Biochemist: The starting design is a 63-residue minibinder: GEYILDNFSPERRRLALRMYSLIGRIESKQRERAATGDPALDREIEELAEELGEAFEEADRMQ

Its target is an SRPBCC family protein from Cyanobacteriota: MILNFSFKLLAEGGKLLCQFSLYKTYRVVTTVPVDIVWRKLINLADMSWHPLFSQTDLPKGLIPKPGLIFQVVTRLTPIPIRVFVENVKPRELLSIRLLAIPGIEQRITYQIESTLCGSYISYSITLRGWLSPFIWWLIKPYSIKVADELVNAAAKFIY

Predicted structure:
């Protein structure tokens, strides 16, 4: 954690300098099998389970692959943002980046590992830029819930 | 009820809106600086950045 009691933004020649970066990982253990969690995770057309996203412009059933760009509406504003699928390893890894957000660079990574009795899920956030303290302050209470909400939503598909 | 700000306390929401306003003012001044080339705007941007830094410290104390 790079947050502390003293936040000083540096400005030079009218440009704000990047001085904040943050990396956080939240993990959950579940009895839900890897394949079930993965199928829920890659169903990017349905973000109803997600604490931070509300909807996407993707059609149902589309399987994400590296290079996919799509729009998502967050729960911060009704304005859509563009996101980019950076990496996909089936049943193991989904990594995406938020594009074209001035003052912040953001990467989200989901990792899934098989266990004897289910799955381990890791949800990681990287924030970098001068807006990072503001964005993190806004999203932190919801970000800590993402892995749990994924598992809860995936469990409903065991039928 | 679907927006994150709707779940904030009044105090937390007011601080969020203050930070959002400062960010918008900084961006507006940066656009004006690029358009006019006026170096006096650099000082104004620095002053706004200092105010925003103070707001970040206040936000950190709420956590």
């Amino acid at each position: 954690m790079i947050l502390n009691f003293s936040f000083k933004l540096l400005a030079e020649g009218g440009k704000l300098l990047c001085q904040f970066s943050l990396y956080k990982t939240y993990r959950v253990v579940t009895t839900v099998p890897v394949d079930i969690v993965w199928r829920k995770l890659i169903n990017l057309a349905d973000m109803s389970w997600h604490p931070l996203f509300s909807q996407t412009d993707l059609p149902k059933g589309l399987i994400p692959k590296p290079g996919l760009i799509f729009q998502v509406v967050t729960r911060l504003t009704p304005i859509p943002i563009r996101v980019f699928v950076e990496n996909v390893k089936p049943r193991e890894l989904l990594s995406i980046r938020l594009l074209a957000i001035p003052g912040i660079e953001q990467r989200i990574t989901y990792q899934i590992e098989s266990t004897l009795c289910g799955s381990y899920i890791s949800y990681s956030i990287t924030l970098r830029g001068w807006l990072s303290p503001f964005i993190w302050w806004l999203i932190k209470p919801y970000s800590i819930k993402v892995a749990d909400e994924l598992v809860n939503a995936a469990a409903k598909f065991i039928y | 009820g679907e927006y994150i700000l709707d779940n904030f306390s009044p105090e937390r929401r007011r601080l969020a809106l203050r930070m959002y306003s400062l960010i918008g003012r900084i961006e507006s001044k940066q656009r004006e600086r690029a358009a006019t080339g006026d170096p006096a705007l650099d000082r104004e941007i620095e002053e706004l950045a200092e105010e925003l830094g103070e707001a970040f410290e206040e936000a950190d104390r709420m956590q």

How does the binder sit?

Structural biologist: Its two helices cover a hydrophobic patch including the target's F7, L9, W130, F134 and W137, while its N-terminal loop lies along target R75 to P78 and reaches Y142. These structures and every effect on binding come from computation, not from experiment.

Biochemist: With that as the reference, what do F8L and M19I do?

Structural biologist: Together they are predicted to be harmful. In the reference, loop residue F8 touches target W137 and L138, and M19 in helix 1 meets target F134 and W137. The variant cannot be placed reliably, and neither mutation can be blamed alone.

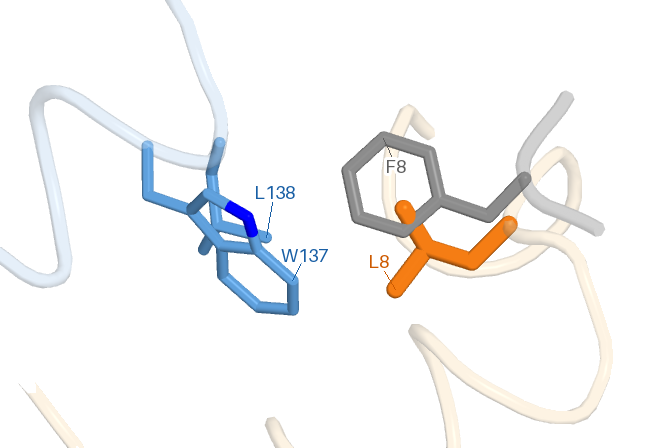
F8L beside target W137 and L138, with the old side chain gray, the new one orange and target residues blue. Dashes in these pictures mark polar contacts in a single prediction; the text follows the consensus of the predictions, so the two can differ.

Biochemist: What about L15V in helix 1?

Structural biologist: Predicted affinity is lower. L15 rests against target W137, which the shorter valine may struggle to reach, though the variant's position is uncertain.

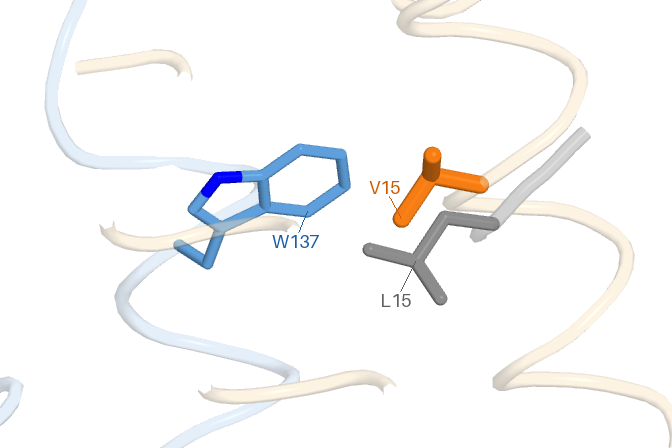
L15V beside target W137.

Biochemist: And E2S, in the N-terminal loop?

Structural biologist: It is inferior by the score. E2 only grazes target R75, and no dependable complex emerges with serine, so the contacts don't explain this.

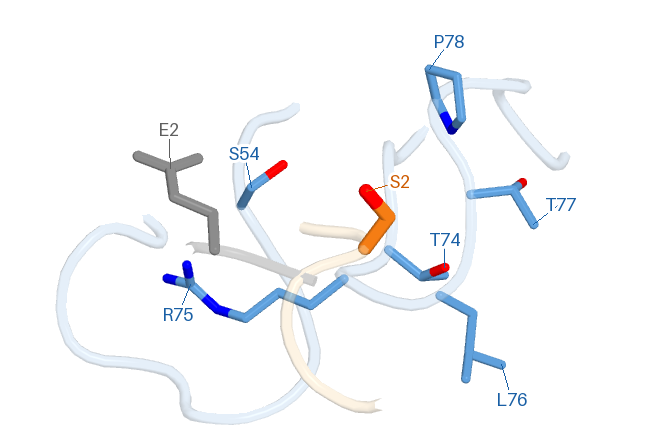
E2S overlaid on the reference pose, near target T74 to P78.

Biochemist: How do F8W and R12K fare?

Structural biologist: They give a predicted loss. Both original residues touch target W137, and R12, in helix 1, also hydrogen-bonds to its backbone. A bulkier ring or a shorter cation could disturb that arrangement, but the model is too uncertain to say.

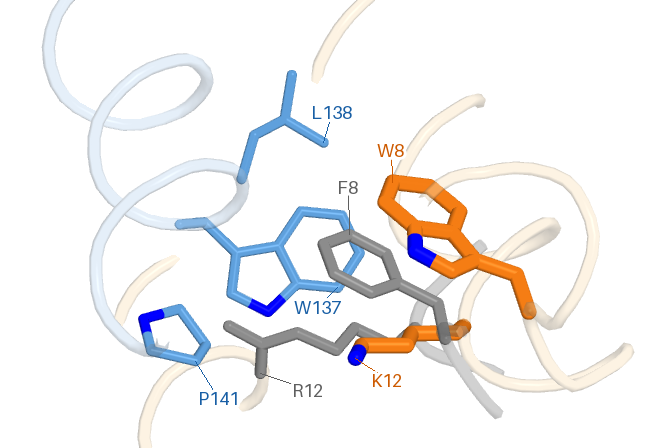
F8W and R12K near target W137, L138 and P141.

Biochemist: And R12E with D60Q?

Structural biologist: The pair is expected to reduce affinity. One mutation reverses the charge beside target W137; the other neutralizes a helix 2 residue lying against target F7. Their effects can't be separated, and the new contacts are unresolved.

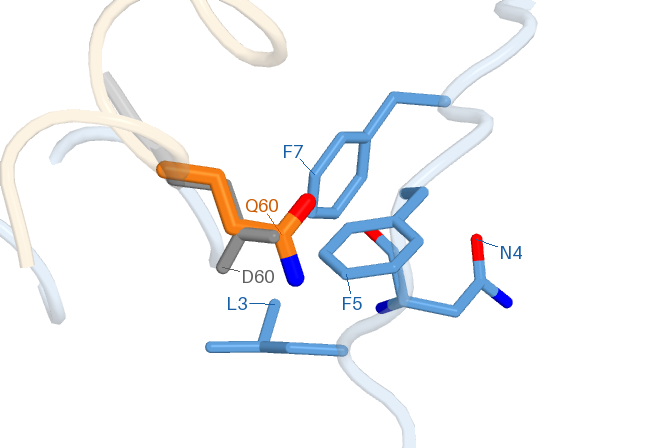
D60Q overlaid on the reference pose, near target L3, N4, F5 and F7.

Biochemist: What about N7D with E46A?

Structural biologist: That is a large predicted gain, and the variant becomes the reference. Loop position 7 hydrogen-bonds to target Y142 before and after, while position 46 in helix 2 still just brushes target A11. A carboxylate may accept tyrosine's hydrogen bond more strongly than an amide does, but this round isolates neither mutation.

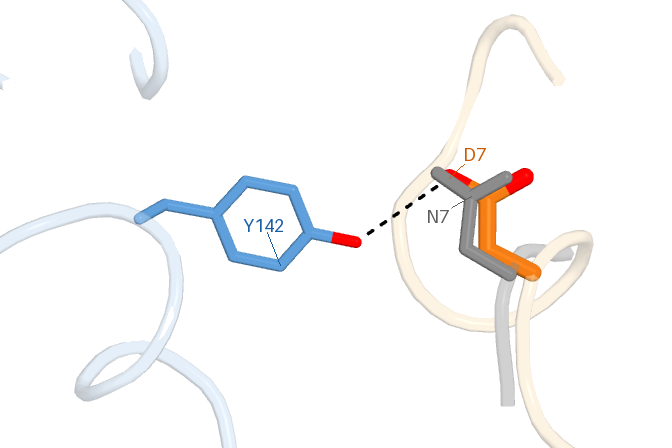
N7D beside target Y142.

Biochemist: What does Y3F do in the loop?

Structural biologist: It is predicted to be harmless but no real help, so Y3 stays. Both rings lie against target R75, T77 and P78, with phenylalanine adding L76. The hydroxyl seems dispensable.

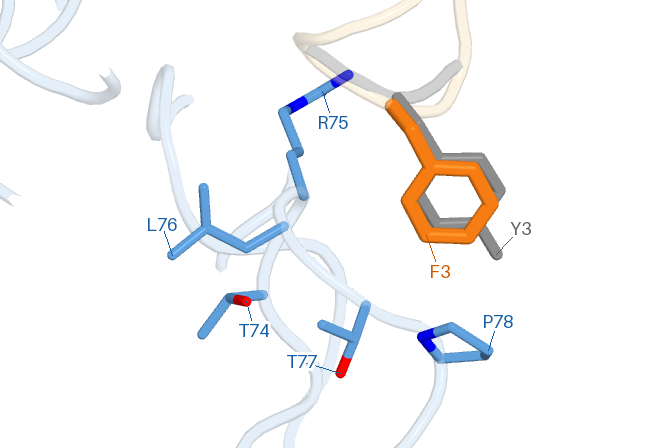
Y3F alongside target T74 to P78.

Biochemist: And A59M in helix 2?

Structural biologist: Predicted affinity is far lower. A59 sits against target W137 and hydrogen-bonds to it through the binder's backbone. Methionine probably doesn't fit so close an approach, although the variant has no trustworthy pose to show it.

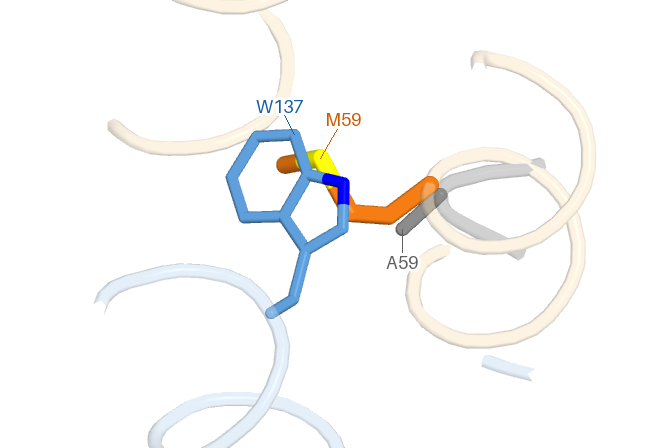
A59M overlaid on the reference pose, beside target W137.

Biochemist: How does A46I compare?

Structural biologist: It is inferior by the score. Isoleucine makes fuller contact with target A11, and binder R33 reaches target G13. However, binder I26, L52 and D60 lose contact with target L16, L9 and F7, respectively. Extra bulk here may shift the helices at the expense of packing elsewhere.

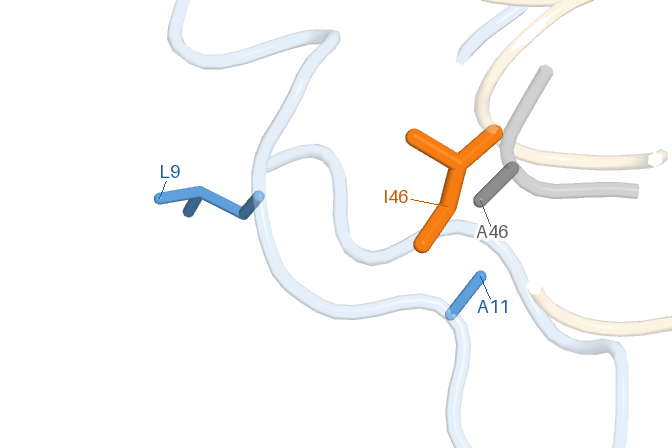
A46I near target L9 and A11.

Biochemist: What about I23D together with A59M?

Structural biologist: They are predicted to be very harmful. I23 in helix 1 nestles among target W130, L131 and F134, where burying a charge should be costly. But the variant's placement is unclear, and A59M already gives a large loss alone, so aspartate's share is unknown.

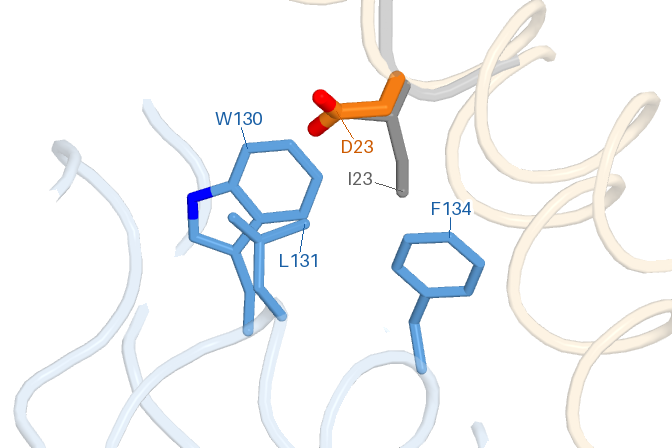
I23D overlaid on the reference pose, near target W130, L131 and F134.

Biochemist: And F8L by itself?

Structural biologist: It is predicted to be helpful, and joins N7D and E46A in the reference. F8 contacts target W137 and L138, whereas leucine merely skims L138, and binder R12 loses its hydrogen bond to target W137. Those changes don't explain a gain. The result casts suspicion on M19I in the first round, though the background differs.

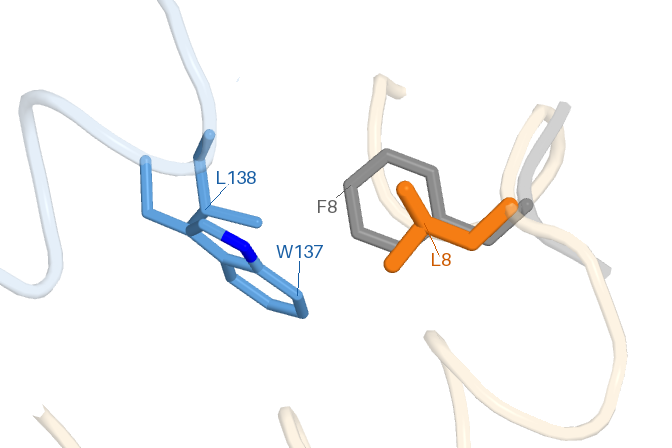
F8L beside target W137 and L138.

Biochemist: What happens with I4L and E57Q?

Structural biologist: Predicted affinity falls sharply. Loop residue I4 forms a backbone-to-backbone hydrogen bond with target R75 and also touches L76, L138 and Y142; E57 in helix 2 lies against target F7. Altered branching might unseat the loop, but there is no reliable pose, and either mutation could be responsible.

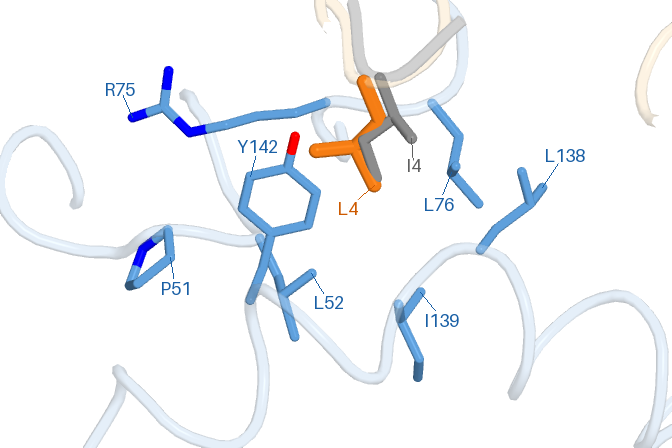
I4L near target R75, L76, L138 and Y142.

Biochemist: And R12V?

Structural biologist: It brings a large predicted loss. Even without its hydrogen bond, R12 leans on target W137, as arginine's long chain and flat guanidinium often do with aromatic rings. Valine's contacts are unresolved, but it probably cannot supply that surface. The earlier lysine and glutamate variants are consistent with this, though each carries another mutation.

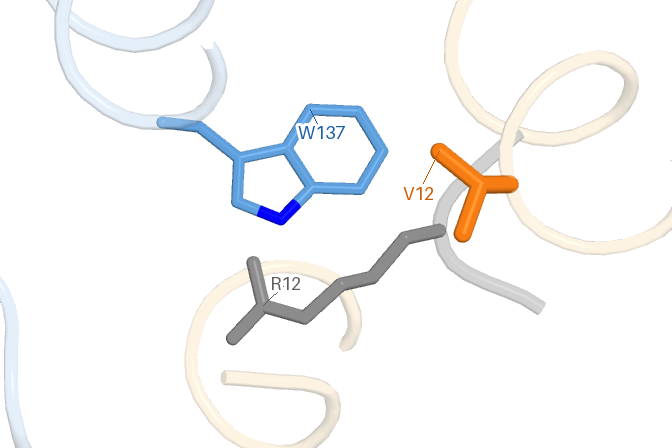
R12V beside target W137.

Biochemist: What about G53I in helix 2?

Structural biologist: It is expected to reduce affinity greatly. Glycine lightly touches target F7 and L9, and with isoleucine the binder finds no convincing position. There may be too little room for a large side chain.

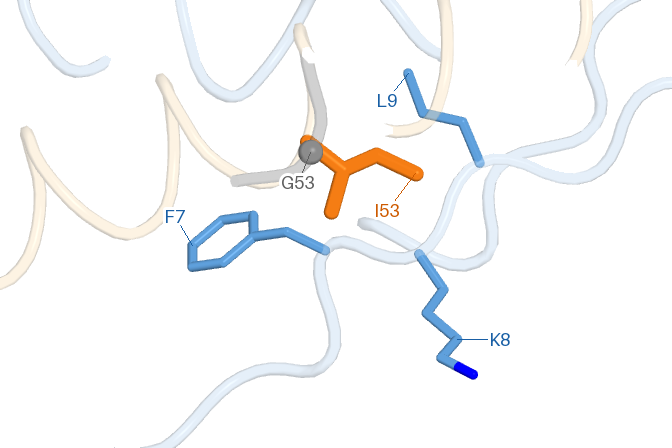
G53I overlaid on the reference pose, near target F7, K8 and L9.

Biochemist: And G53L?

Structural biologist: It is far inferior by the score. Leucine does contact target F7, L9 and F20, while binder R33 gains target G13 and G14, and binder D42 trades target G13 for E12. Yet binder I26 and L52 lose target L16 and L9, as with A46I. Both mutations at 53 suggest that glycine lets the helix settle close.

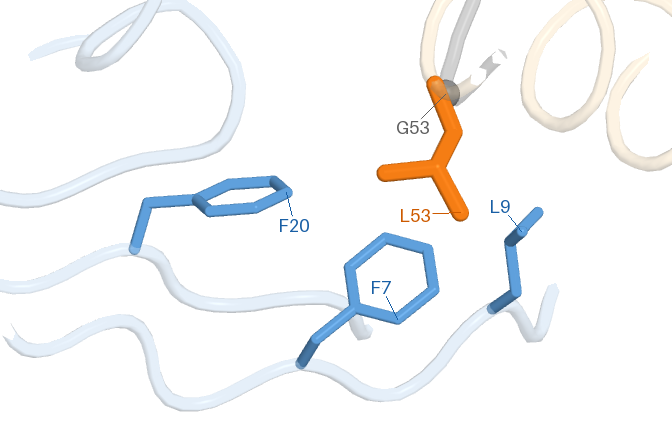
G53L near target F7, L9 and F20.

Biochemist: What does the reversion D7N do?

Structural biologist: Predicted affinity is much lower. In this reference, D7 hydrogen-bonds to target Y142 and forms a salt bridge with target R75. Neutral asparagine cannot make that bridge, and the variant has no clear placement. This round isolates position 7 and suggests that its charge matters.

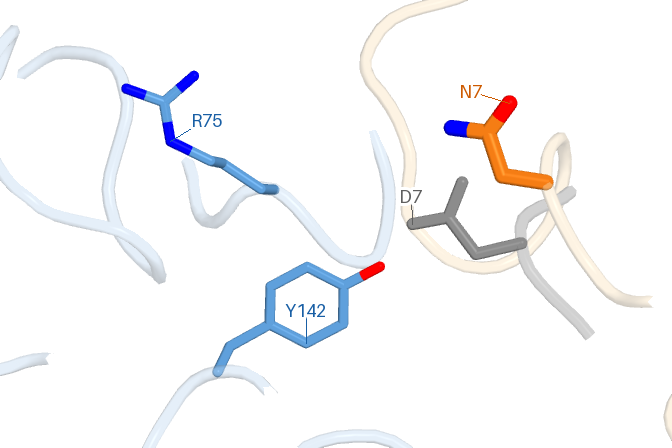
D7N near target R75 and Y142.

Biochemist: How about E27F in helix 1?

Structural biologist: It is expected to enhance affinity and is carried forward. Glutamate touches target W130; phenylalanine keeps that contact and adds P102, while binder A49 gains target L16. An aromatic ring plausibly suits this tryptophan and proline surface better than a carboxylate does.

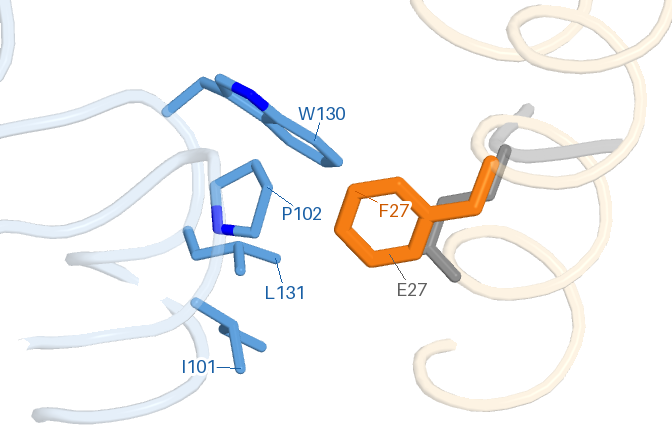
E27F near target I101, P102, W130 and L131.

Biochemist: And D60E?

Structural biologist: Predicted affinity is essentially unchanged, so D60 stays. Aspartate touches target I2, L3 and F7, and glutamate only F7, suggesting that the contacts with I2 and L3 add little.

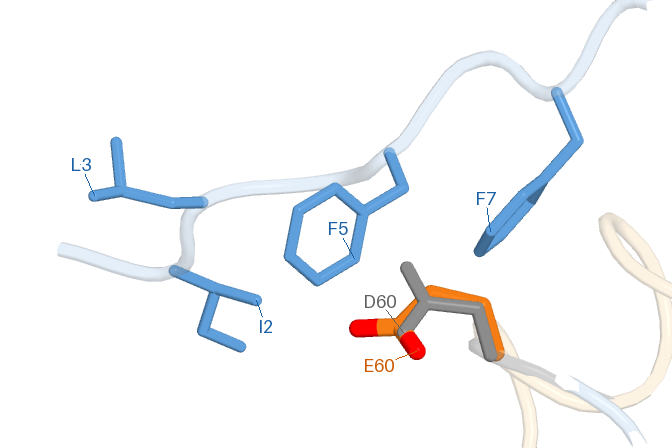
D60E near target I2, L3, F5 and F7.

Biochemist: Which design ranks highest overall?

Structural biologist: The one carrying N7D, F8L, E27F and E46A. It has a confidently modelled interface and is far superior to the start by the score: GEYILDDLSPERRRLALRMYSLIGRIFSKQRERAATGDPALDREIAELAEELGEAFEEADRMQ

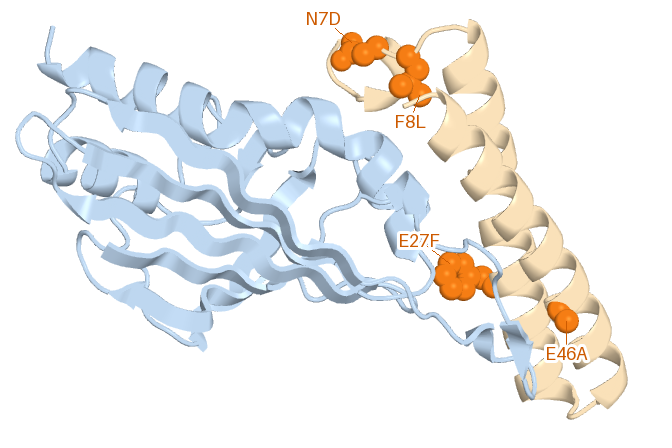
The final complex, with the target pale blue, the binder pale orange and side chains that differ from the start as orange spheres.

Biochemist: So what does this target want from a binder?

Structural biologist: In the loop, the predictions favor aspartate at 7, near target Y142 and R75, and leucine over phenylalanine at 8. They accept tyrosine or phenylalanine at 3, beside the backbone pairing of I4 with target R75.

On helix 1, they favor R12 and L15 against target W137, and phenylalanine at 27 against target P102 and W130. Binder M19, I23, L52 and F56 supply further hydrophobic packing, and Q30 and D42 hydrogen-bond to the backbone of target G14, though none of these is varied alone.

On helix 2, the predictions favor small residues: alanine at 46 and 59, and glycine at 53. They argue against adding bulk there, even when it makes new contacts, and against shortening binder residues 12 and 15 or removing the charge at 7.